The starting design is a helical minibinder of 65 residues that rests its first two helices against its target, an integron gene cassette protein. All structures and binding outcomes described here are computed rather than measured.

Target sequence: MPYFMNNLMGESTDSPDEAQIRLILAAFQESDDEHTDVSLGHESGWTLSVFRDKRLLWENVEDTDVSPREGRLDSWDDVVDLILELSRGNIEAVDTFGWDS

Starting design: NRVIKALLAILKALKKILSESQYRKVAYPHRQALILPYRLGRPPTAEEIERAVREFFRAVEEVLQ

Predicted structure:
């Protein structure tokens, strides 16, 4: 199942591997208030959005009847691990992460 | 937000007729509007909502040319 990642500038990368994902996340070191988030989207619409302070949003961008679920992780390695679960299509693994709401 | 939900209906209709590349071009500003309160860390103003909606429709116009 295809997936893609949007960088801080909104440019998409098809099926990035772990090294590419880490490079995209590294851009947060030089981000500003107008470039706040990156995301990995699965073709099902399920999407993780990631912010500089390691807040995450978990949502289906094609189904807004369910509010985004919010969470935060302690390390970038944990963020990468969660992103990789979604890249593999493991929706349930991501969905069972301990989201705050 | 009712505005964000209204934009979803348009996005879903477009998904049926756009190529994957075109769809991504409209889906990105849609997502940016959807997460606007989280990007700002506060409720958006009416002007901020209007700008996000305008950016979405600009992208729609470009892919439908």
């Amino acid at each position: 199942m295809p997936y893609f990642m949007n960088n801080l500038m909104g440019e998409s990368t098809d099926s990035p591997d772990e090294a590419q994902i880490r490079l995209i996340l590294a851009a947060f070191q030089e981000s500003d208030d107008e470039h706040t988030d990156v995301s990995l989207g699965h073709e099902s619409g399920w999407t993780l959005s990631v912010f500089r302070d390691k807040r995450l949003l978990w949502e289906n961008v094609e189904d807004t009847d369910v509010s985004p679920r919010e969470g935060r992780l302690d390390s970038w390695d944990d963020v990468v691990d969660l992103i990789l679960e979604l890249s593999r299509g493991n929706i349930e693994a991501v969905d069972t992460f301990g989201w705050d709401s | 937000n009712r505005v964000i939900k209204a934009l979803l209906a348009i996005l879903k209709a477009l998904k049926k007729i756009l190529s994957e590349s075109q769809y991504r071009k409209v889906a990105y500003p849609h997502r940016q509007a959807l997460i606007l309160p989280y990007r700002l860390g506060r409720p958006p103003t009416a002007e901020e909502i209007e700008r996000a909606v305008r950016e979405f429709f600009r992208a729609v116009e470009e892919v439908l040319q």

Binder helix 2 lies across the target's strands. Its R24 pairs with target D14, its Y28 rests on target N6 and G10, and its I35 and Y38 cover target L57. Binder R31, Q32 and R39 make polar contacts with target D37. An acidic target loop, which includes V61, E62, D63 and T64, meets L8 and K15 of binder helix 1 and Y23 and L34 of helix 2. Each mutant is compared with its parent, the best design up to that point.

## Mutant 1: Y38L

Once Y38L is made, the binder is predicted to grip the target far more loosely than the parent does. The tyrosine, on helix 2, lies against target L57 and E70 and makes a backbone hydrogen bond with target R55. Leucine keeps L57 and reaches target F51 but loses the other contacts, and binder R39 loses its salt bridge to target D37. The site appears to need the reach of tyrosine, which is retained.

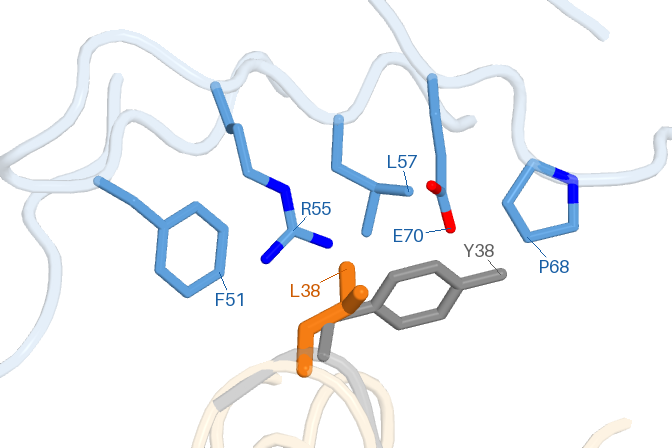
Y38L near target F51, R55, L57 and E70, with the old side chain gray, the new one orange and target residues blue. Each close-up shows one of several predicted models, with close polar atoms joined by dashes; the text counts only contacts that most of the models share.

## Mutant 2: I35L

Carrying I35L, the binder is impaired in predicted binding relative to the parent. Either side chain on helix 2 touches target L57, but contacts shift elsewhere: binder L8 trades target E62 and D63 for V61, and binder Y23 loses its hydrogen bond to E62. The branching of isoleucine may seat the helix better, and I35 stays.

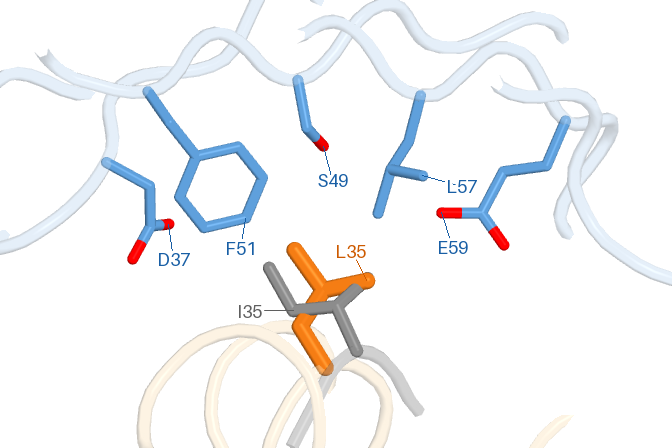
I35L with target D37, S49, F51, L57 and E59.

## Mutant 3: L34R

If we introduce L34R, we can expect tighter binding. Leucine on helix 2 offers only a nonpolar contact with target V61. Arginine forms a salt bridge with target E59 and hydrogen bonds to the backbone of target N60 and D63. A long, positive side chain suits this acidic region, and its new bonds probably outweigh the lost packing. The mutant becomes the parent.

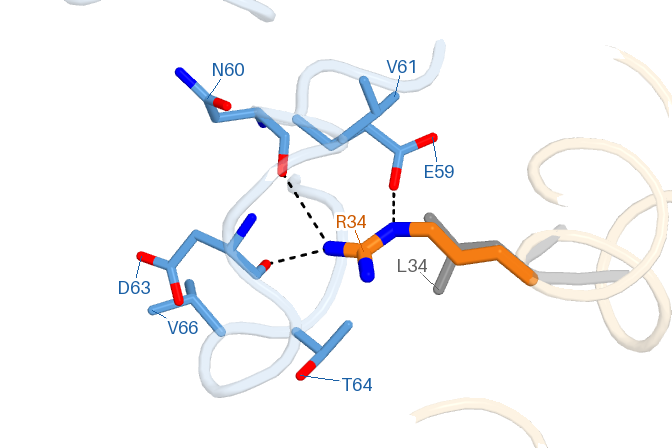
L34R with target E59, N60, V61 and D63.

## Mutant 4: K12Y

The K12Y mutant is modelled to bind about as tightly as the parent. The lysine, on helix 1, lies against target E62 and hydrogen-bonds to its backbone, whereas tyrosine finds no lasting contact. Binder R31 also shifts from target D37 and S39 to T47 and E59. The lysine's contacts seem either dispensable or offset by that shift, and the mutation is not kept.

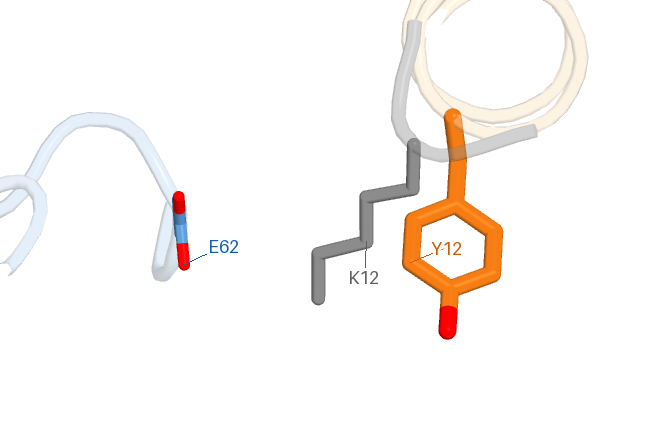
K12Y with target E62.

## Mutant 5: K15H

For K15H, the prediction is that binding holds. Lysine on helix 1 forms a salt bridge with target E62, while the shorter histidine makes no stable contact with the target. The bridge evidently adds little, as is common for charge pairs exposed to water. The parent keeps K15.

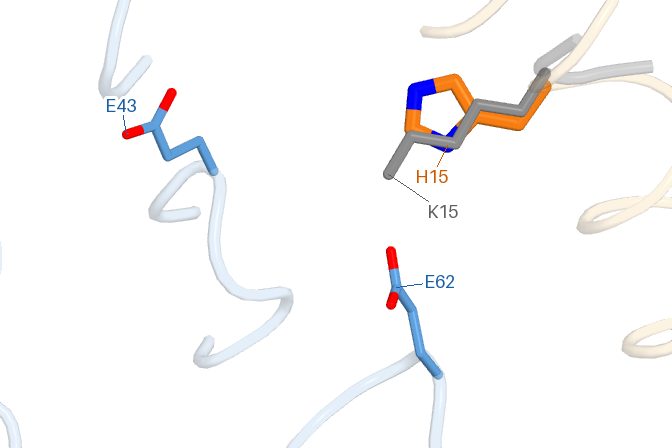
K15H with target E43 and E62.

## Mutant 6: K5R

Once K5R is made, the binder is expected to hold the target about as tightly as the parent does. Arginine preserves this helix 1 position's contact with target T64 but loses the salt bridge to target D65, and binder R31 shifts as it does with K12Y. Exchanging one positive side chain for another brings no apparent advantage, so K5 remains.

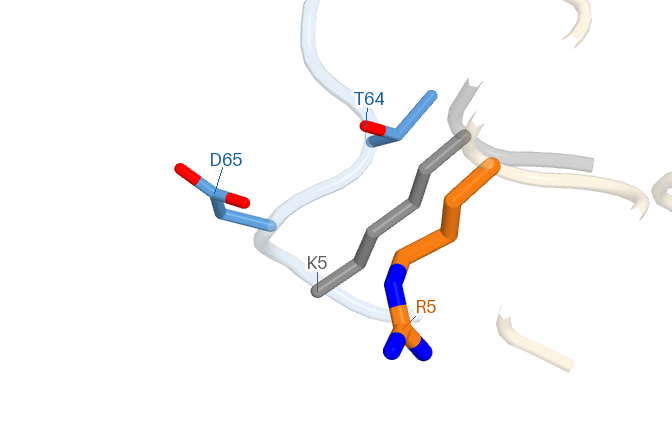
K5R with target T64 and D65.

## Mutant 7: Y28L

Carrying Y28L, the binder is essentially unchanged in computed binding. Leucine on helix 2 covers target N6 and G10 as tyrosine does, and binder Y23 regains its hydrogen bond to target E62. A nonpolar side chain seems sufficient for this patch, even without a ring or hydroxyl group. The parent retains Y28.

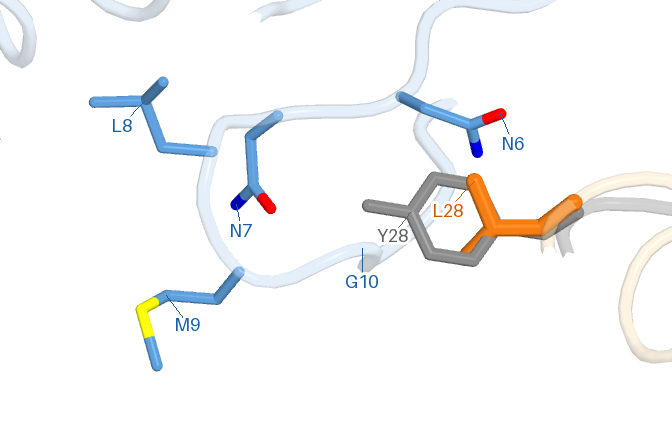
Y28L with the target segment from N6 to G10.

## Mutant 8: R31H

If we introduce R31H, predicted binding stays steady. The arginine, on helix 2, pairs with target D37, hydrogen-bonds to target S39 and S49, and touches target V61. Histidine keeps S49 and V61, gives up D37 and S39, and adds a hydrogen bond to target E59. The two polar arrangements appear roughly equivalent, and the mutation is not adopted.

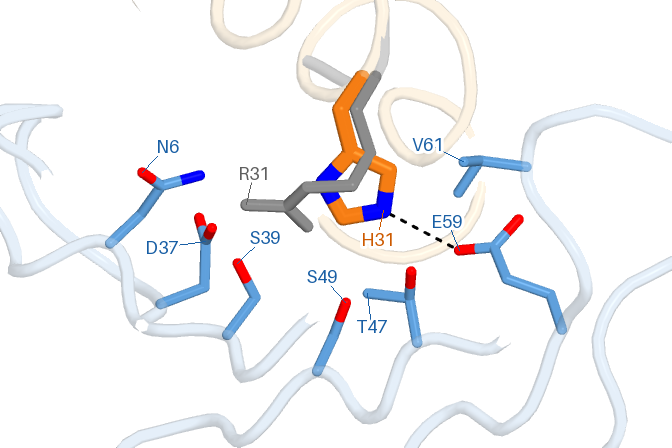
R31H with target D37, S39, S49, E59 and V61.

## Mutant 9: H30F

The H30F mutant is predicted to form a tighter complex than the parent. Histidine on helix 2 only grazes target V61, and phenylalanine only grazes target V61 and T64. Elsewhere, binder I4 comes against T64, and binder R31 gains target T47 while losing its salt bridge to target D37. The direct contacts do not explain the gain, though the nonpolar ring may help the helices settle against the loop. H30F is carried forward with L34R.

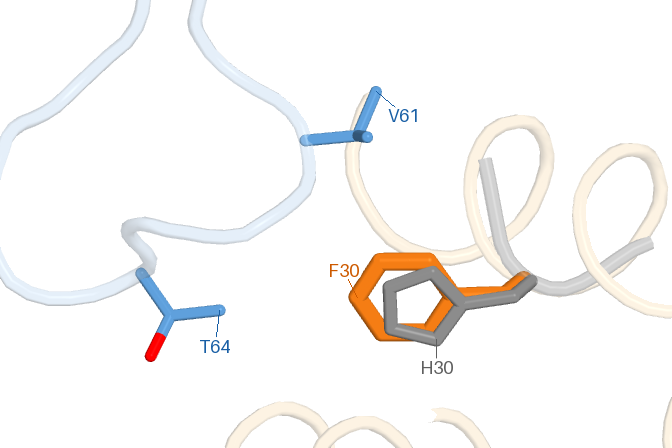
H30F with target V61 and T64.

## Mutant 10: V60I

With V60I, computed binding holds at about the parent's level. This position is on binder helix 3, where neither valine nor isoleucine makes a lasting contact with the target. The extra methylene group presumably has little bearing on the interface, and V60 stays.

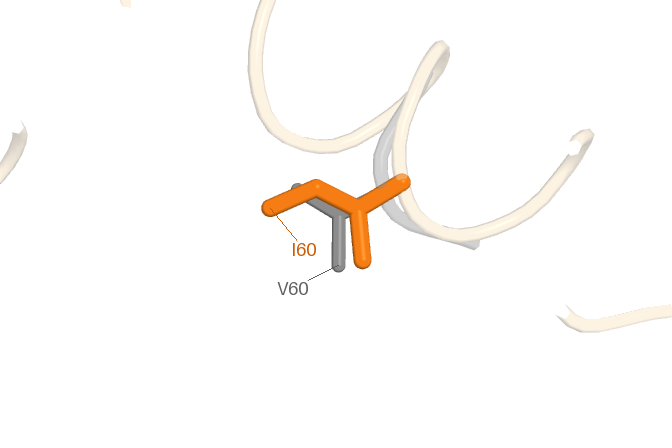
V60I, with no target residue close enough to be drawn.

## Mutant 11: R31K

Once R31K is made, the binder is predicted to grip the target more tightly than the parent does. Lysine keeps this helix 2 position's packing against target T47 and V61 but drops the hydrogen bonds to target S39 and S49. Meanwhile, target E62 gains packing from binder K15 and a hydrogen bond from binder Y23, and binder R39 loses its hydrogen bond to target T36. The slimmer, flexible side chain may allow a better fit against the acidic loop. R31K joins the parent.

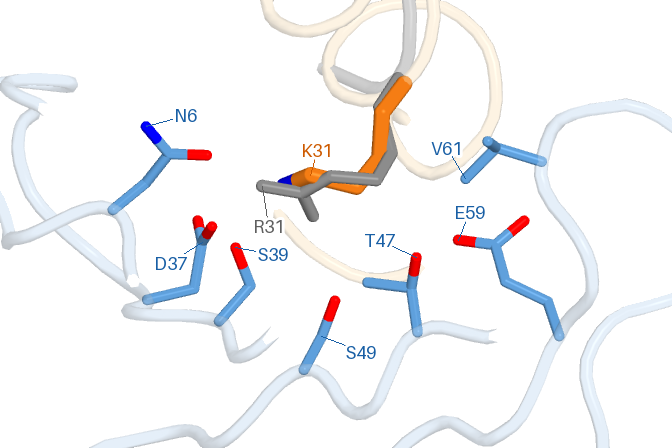
R31K with target S39, T47, S49 and V61.

## Mutant 12: R24L

Carrying R24L, the binder is modelled to bind less well than the parent. Arginine on helix 2 lies against target F4 and forms a salt bridge with target D14. Leucine keeps F4 and adds target M1 but cannot pair with the aspartate. The added nonpolar contact apparently fails to replace the charge pair, so R24 is retained.

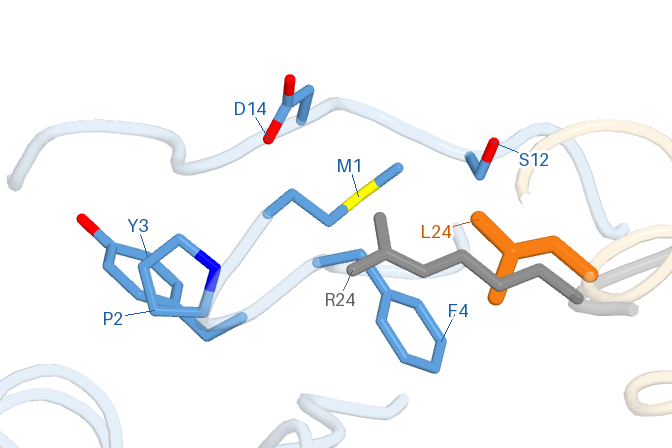
R24L with target M1, F4 and D14.

## Mutant 13: Q32L

If we introduce Q32L, we can expect far looser binding. In this parent, the helix 2 glutamine only brushes target D37, as does leucine, so direct contacts do not account for so large a loss. A nonpolar group beside the aspartate may hinder its hydration, and binder R34 also loses its hydrogen bond to the backbone of target N60. Q32 stays.

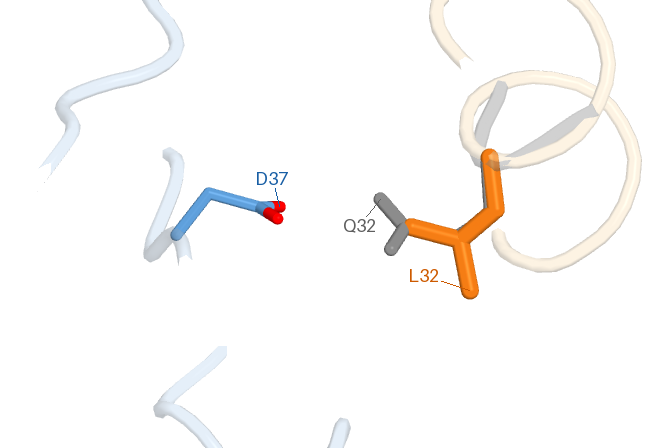
Q32L with target D37.

## Mutant 14: Y28R

The Y28R mutant is computed to bind far less tightly than the parent. Arginine on helix 2 still meets target N6 and G10, so the contacts alone give no reason. Since leucine is tolerated here in an earlier parent, the likelier cause is the cost of partly burying a charge, rather than loss of the ring. The mutation is discarded.

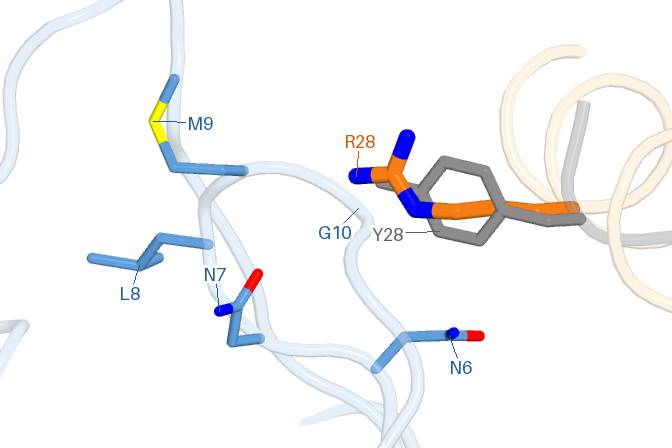
Y28R with the target segment from N6 to G10.

## Mutant 15: L8H

For L8H, the prediction is that binding stays about the same. Histidine on helix 1 keeps leucine's packing against target E62 and T64 and adds a hydrogen bond to the E62 backbone. However, binder K12 loses its own hold on E62, and binder F30 takes over from I4 against T64. Gains and losses seem to cancel, and the binder keeps L8.

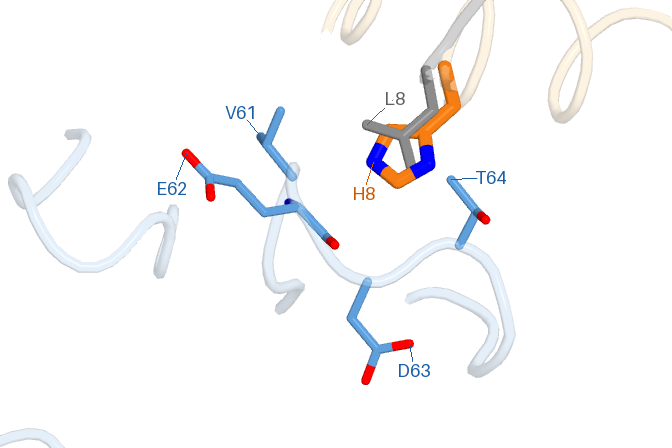
Binder L8H with target V61, E62, D63 and T64.

## Mutant 16: E20R

Once E20R is made, the binder is expected to grip about as tightly as the parent. Glutamate on helix 2 has no stable contact with the target, and arginine only just reaches target M1. The position is probably too peripheral for a charge reversal to matter, and E20 remains.

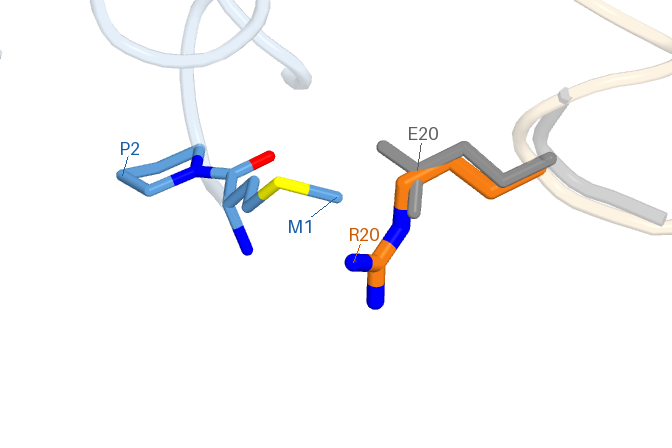
E20R with target M1 and P2.

## The final design

The best design carries L34R, H30F and R31K. It is predicted to bind far better than the starting design, and its interface is modelled with confidence.

Final design: NRVIKALLAILKALKKILSESQYRKVAYPFKQARILPYRLGRPPTAEEIERAVREFFRAVEEVLQ

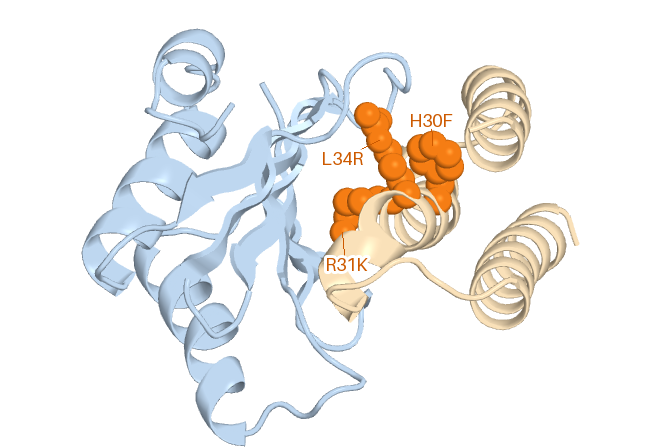
The final complex, with the target pale blue, the binder pale orange and the side chains changed by H30F, R31K and L34R as orange spheres.

## What the target wants from a binder

The predictions favor an interface carried by binder helix 2. Facing target E59 and the adjoining acidic loop, they prefer arginine at position 34, which bonds to both side chain and backbone, along with phenylalanine at 30 and lysine at 31, whose benefits appear indirect. Across the strands, they favor a positive residue at 24 for target D14, an uncharged packing residue such as tyrosine or leucine at 28, and isoleucine at 35 and tyrosine at 38 over target L57. Beside target D37, the polar glutamine is preferred at 32.

The largest predicted losses come from leucine at 38 or 32 and arginine at 28, and leucine at 24 or 35 is also best avoided. The single mutations tried at binder positions 5, 8, 12, 15, 20 and 60 leave predicted binding about the same. Those positions appear to offer some freedom, whereas the target-facing side of helix 2 calls for closely matched shape and charge.